A phenylalanine near the C-terminus of the target, the FAD assembly factor SdhE from Methylococcaceae, anchors the site for this 85-residue minibinder. It lies in a greasy, mostly helical patch with arginines on either side. Structures and effects on binding alike are computed here, not measured.

Target: MSKTDKQLRWRCRRGSREMELMLMGYLEHGYQHAPAAVQTAFRRLLELPEDQLQRCLLGQQSGIDAELAALVQQIRTAFSAGA

Starting binder: SRARRIAREFDRFYSPSSLRSRRDRILLRRRFDFALRSLERAENGPGSAEERAIYARLFRLHLREMQREFPGDPEVQRFAAEALA

The binder lays its third helix across that residue, the target's Phe79, with one end by the target's Arg76 and the other by Arg17. Each variant is built from and compared with the parent, meaning the best design so far.

## Positions 60 and 65

The variant with phenylalanine in place of Arg60 and alanine in place of Glu65 is predicted to bind worse, with no reliable pose. The binder's Arg60 only grazes the target's Ala83, whereas Glu65 forms a salt bridge with the target's Arg17. Losing that charge pair is a plausible cause, but the substitutions cannot be separated.

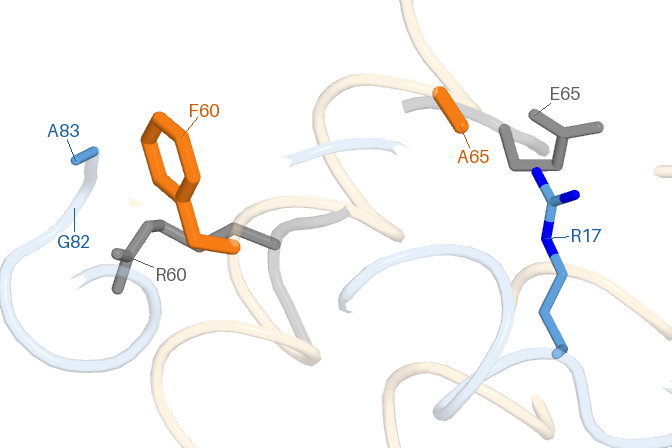
Phenylalanine for Arg60 and alanine for Glu65 near the target's Arg17, Gly82 and Ala83, with old side chains gray, new ones orange and target residues blue. These views use one predicted model apiece and draw its polar contacts as dashes; the discussion ignores those that don't recur across predictions.

## Histidine at 57

With histidine in place of Arg57, predicted binding trails the parent's. The arginine hydrogen-bonds to the backbone of the target's Phe79 and rests against Phe79 and Gly82. Histidine is shorter, but the complex is too uncertain to show whether reach is the problem.

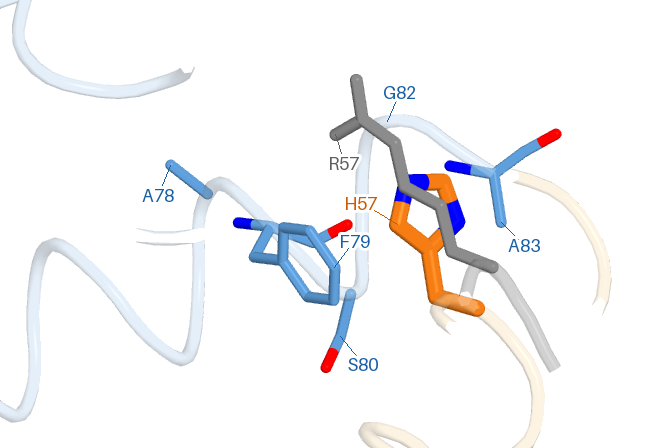
Histidine for Arg57 beside the target's Phe79, Gly82 and Ala83.

## Arginine at 58

With arginine in place of the binder's Leu58, computed affinity falls and no dependable pose emerges. The leucine nestles against the target's Glu18, Leu21 and Phe79. A long, charged side chain probably suits this largely nonpolar spot poorly, even with a glutamate nearby.

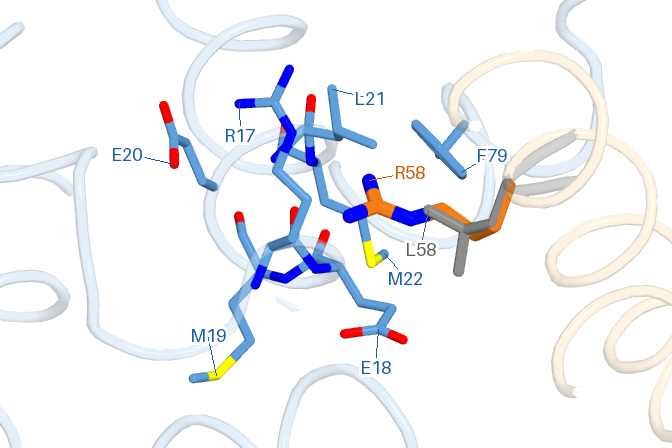
Arginine for Leu58, laid onto the parent's pose, near the target's Glu18, Leu21 and Phe79.

## Valine at 53

The variant with valine in place of Ala53 is modelled to engage the target less strongly than the parent. The alanine sits against the target's Ser80. A branched side chain may crowd that approach, and valine favors helices less, though no trustworthy structure confirms either idea.

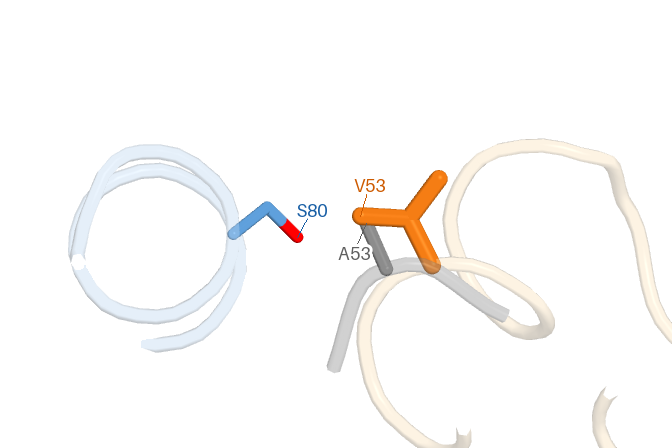
Valine for Ala53 next to the target's Ser80.

## Valine at 58

Valine in place of the binder's Leu58 is predicted to bind worse, leaving the docking unresolved. It stays nonpolar but is shorter, so it may fail to span the target's Glu18, Leu21 and Phe79 as leucine does.

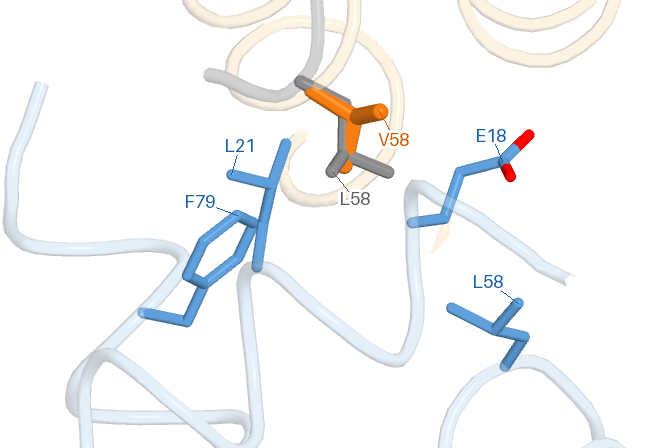
Valine for Leu58 facing the target's Glu18, Leu21 and Phe79.

## Positions 50 and 62

With asparagine in place of Glu50 and leucine in place of His62, expected binding drops below the parent's, and the placement is uncertain. Glu50 hydrogen-bonds to the target's Gln73 and Thr77 and pairs with Arg76, while His62 leans on the target's Arg17. Neutral asparagine cannot keep the salt bridge, but either substitution could be responsible.

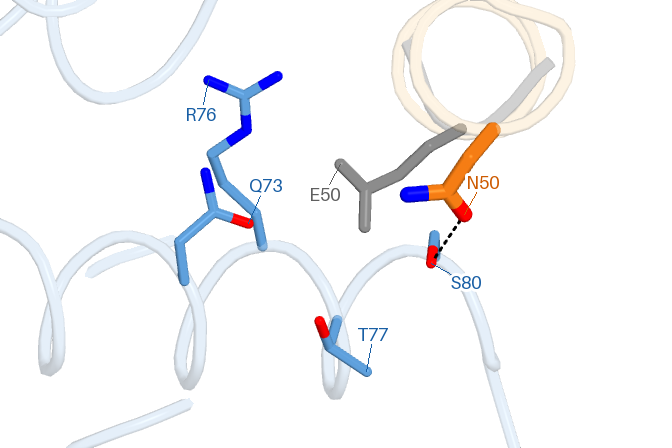
Asparagine for Glu50 near the target's Gln73, Arg76 and Thr77.

## Methionine at 58

With methionine in place of the binder's Leu58, predicted affinity falls, again without a settled pose. Methionine is hydrophobic and about leucine's size, but unbranched and more flexible. Together with arginine and valine, this suggests that shape matters against the target's Leu21 and Phe79.

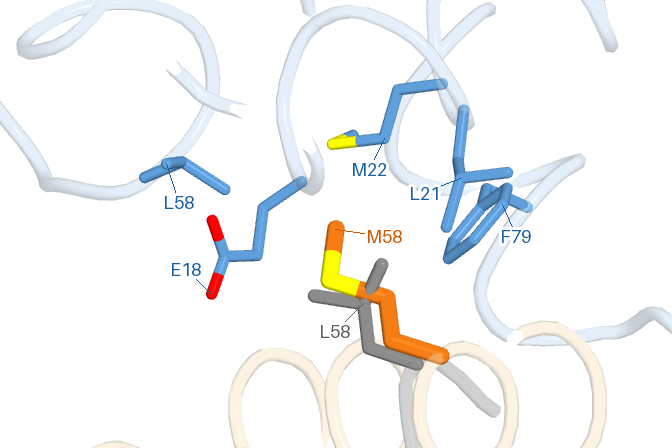
Methionine for Leu58 by the target's Glu18, Leu21, Met22 and Phe79.

## Positions 50 and 54

The variant with arginine in place of both Glu50 and Ile54 is computed to engage the target more weakly, with no credible docking. Glu50 pairs with the target's Arg76, and Ile54 tucks among Met22, Arg76, Phe79 and Ser80. Repulsion from Arg76 and lost nonpolar packing could each contribute.

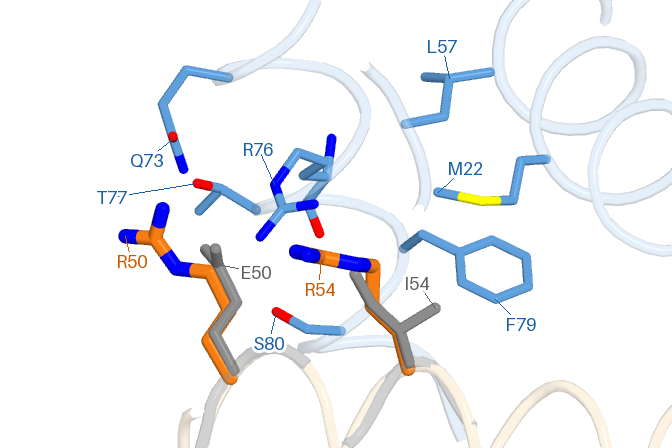
Arginines for Glu50 and Ile54, laid onto the parent's pose, near the target's Met22, Arg76 and Phe79.

## Glutamate at 57

Glutamate in place of Arg57 is predicted to bind worse, and its pose is unreliable. A carboxylate cannot donate the hydrogen bond that arginine offers the backbone of the target's Phe79. That may matter, although histidine, which can donate, also fails on this parent.

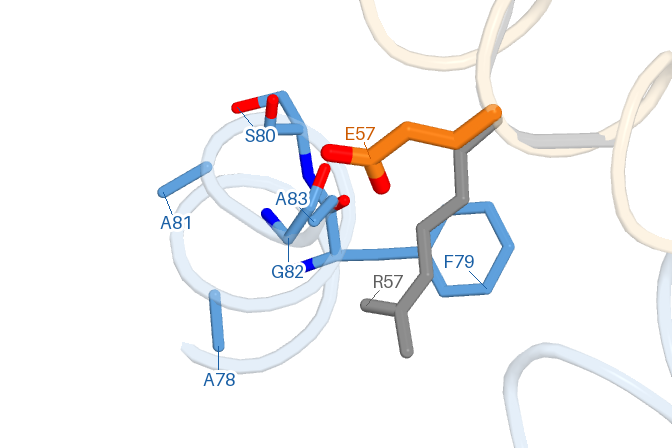
Glutamate for Arg57, laid onto the parent's pose, beside the target's Phe79 and Gly82.

## Positions 53 and 58

With valine in place of Ala53 and glycine in place of the binder's Leu58, modelled binding lags the parent's and the complex is poorly defined. Glycine removes the side chain that meets the target's Leu21 and Phe79, and it tends to loosen helices. However, valine at 53 is already unfavorable alone, so glycine's share is unknown.

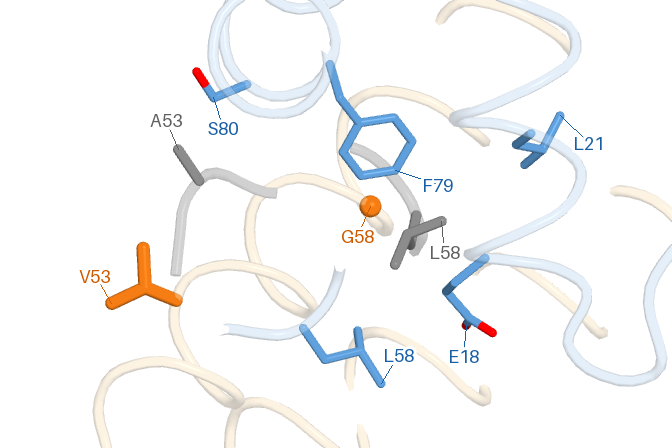
Valine for Ala53 and glycine for Leu58 opposite the target's Leu21, Phe79 and Ser80.

## Phenylalanine at 62

With phenylalanine in place of His62, predicted affinity rises. Histidine touches only the target's Arg17, while phenylalanine keeps that contact and extends to Glu18 and Leu21. The larger, nonpolar ring probably covers the edge of the greasy patch better. This variant becomes the parent.

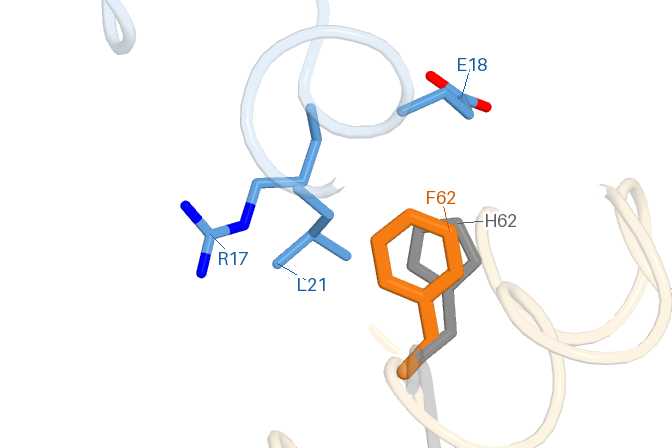
Phenylalanine for His62 against the target's Arg17, Glu18 and Leu21.

## Phenylalanine at 55

The variant with phenylalanine in place of Tyr55 is expected to engage the target about as strongly as the parent. Tyrosine just brushes the target's Leu58, and phenylalanine settles more closely against it. The hydroxyl and the closer contact both seem to matter little, and Tyr55 stays.

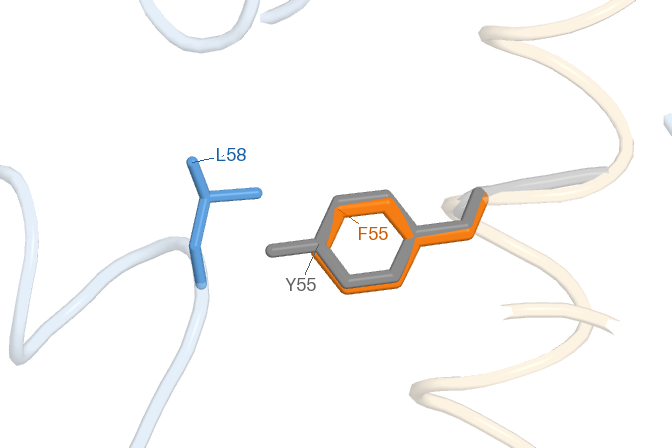
Phenylalanine for Tyr55 next to the target's Leu58.

## Positions 51 and 65

The variant with aspartate in place of both Glu51 and Glu65 is predicted to bind far better. In this parent, Glu51 only skims the target's Leu58 and Gly59, whereas Asp51 forms a salt bridge with Arg76, as Glu51 does in the starting design. Asp65 keeps the salt bridge to the target's Arg17, and the binder's Leu61 regains its packing against Leu21.

Shorter acids may hold their charges in place with less flexibility and let the helix seat better. Neither substitution can be credited alone, and both are carried forward.

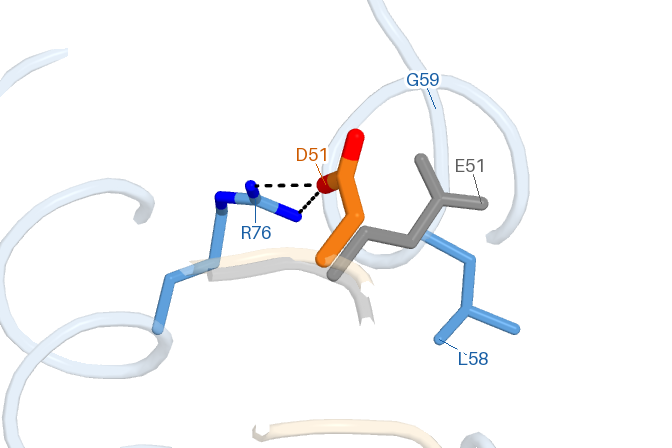
Aspartate for Glu51 with the target's Leu58, Gly59 and Arg76.

## Histidine at 57 on the current parent

With histidine in place of Arg57, predicted binding resembles the parent's. Histidine keeps the hydrogen bond to the backbone of the target's Phe79, contacts Phe79 and Gly82, and adds Ala83, while the binder's Tyr55 slips off the target's Leu58. So histidine can reach, and its earlier result may reflect a more fragile starting interface. Arg57 stays.

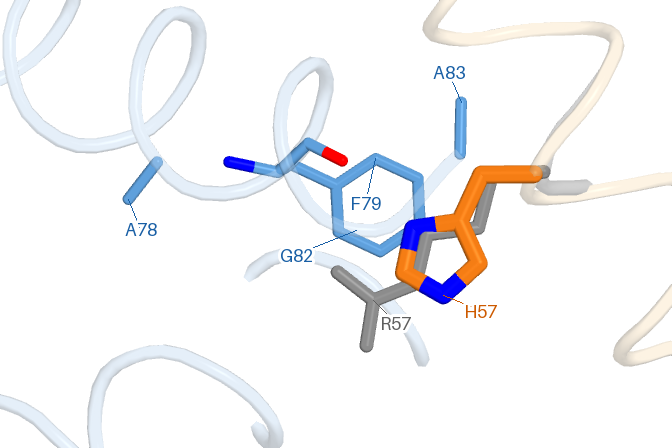
Histidine for Arg57 by the target's Phe79, Gly82 and Ala83.

## Tyrosine at 50

With tyrosine in place of Glu50, computed affinity falls sharply. The hydrogen bonds to the target's Gln73 and Thr77 and the salt bridge to Arg76 all disappear, and the ring merely rests on Ser80. This single substitution points to a need for the carboxylate, consistent with the asparagine and arginine variants.

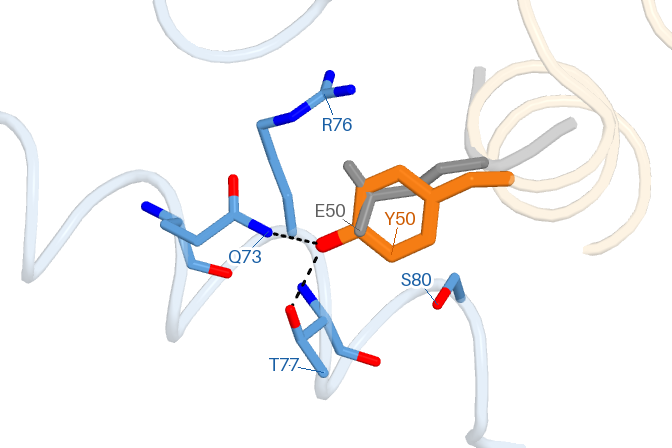
Tyrosine for Glu50 near the target's Gln73, Arg76, Thr77 and Ser80.

## Arginine at 34

The variant with arginine in place of Phe34 is predicted to engage the target more strongly than the parent. Phe34, on the binder's second helix, has no lasting contact with the target. Arg34 lies against the target's Arg17, and the binder's Arg57 picks up Ala83. Arginines can stack despite their like charges, but these contacts explain the gain only loosely. The substitution is kept.

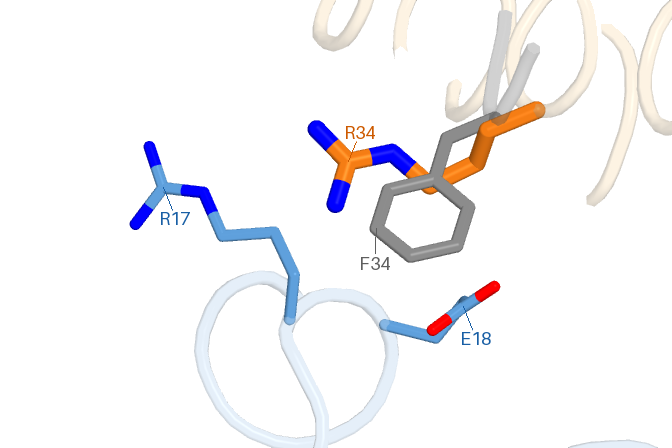
Arginine for Phe34 near the target's Arg17 and Glu18.

## What the target wants

The best design carries Arg34, Asp51, Phe62 and Asp65. It is predicted to bind far better than the starting design, with a confidently modelled interface.

Final binder: SRARRIAREFDRFYSPSSLRSRRDRILLRRRFDRALRSLERAENGPGSAEDRAIYARLFRLFLRDMQREFPGDPEVQRFAAEALA

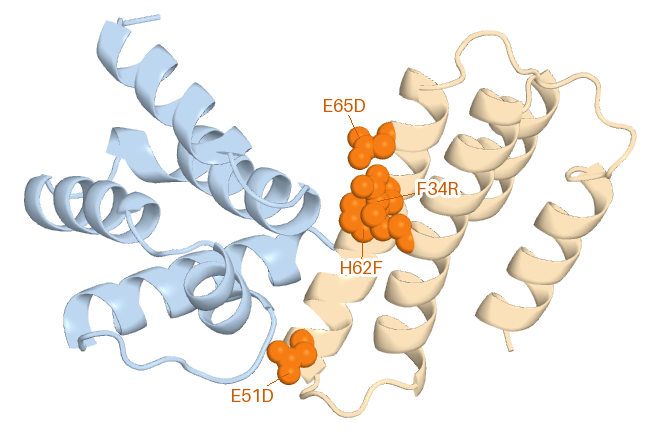
The final complex, with the target pale blue, the binder pale orange and side chains that differ from the start as orange spheres.

The predictions favor a nonpolar center on the binder's third helix. Ile54, Leu58 and Leu61 cover the target's Phe79 and its surroundings, and an aromatic ring at 62 extends the cover over Arg17, Glu18 and Leu21.

They also favor acids at both ends: Glu50 for the target's Gln73, Arg76 and Thr77, and aspartates at 51 and 65, tested only together, for Arg76 and Arg17. Position 57 suits a hydrogen-bond donor for the Phe79 backbone, and arginine is preferred to phenylalanine at 34.

Above all, the predictions argue against giving up Glu50. They also disfavor replacing the binder's Leu58, enlarging Ala53 to valine or putting glutamate at 57, though those warnings rest on uncertain poses from the starting design.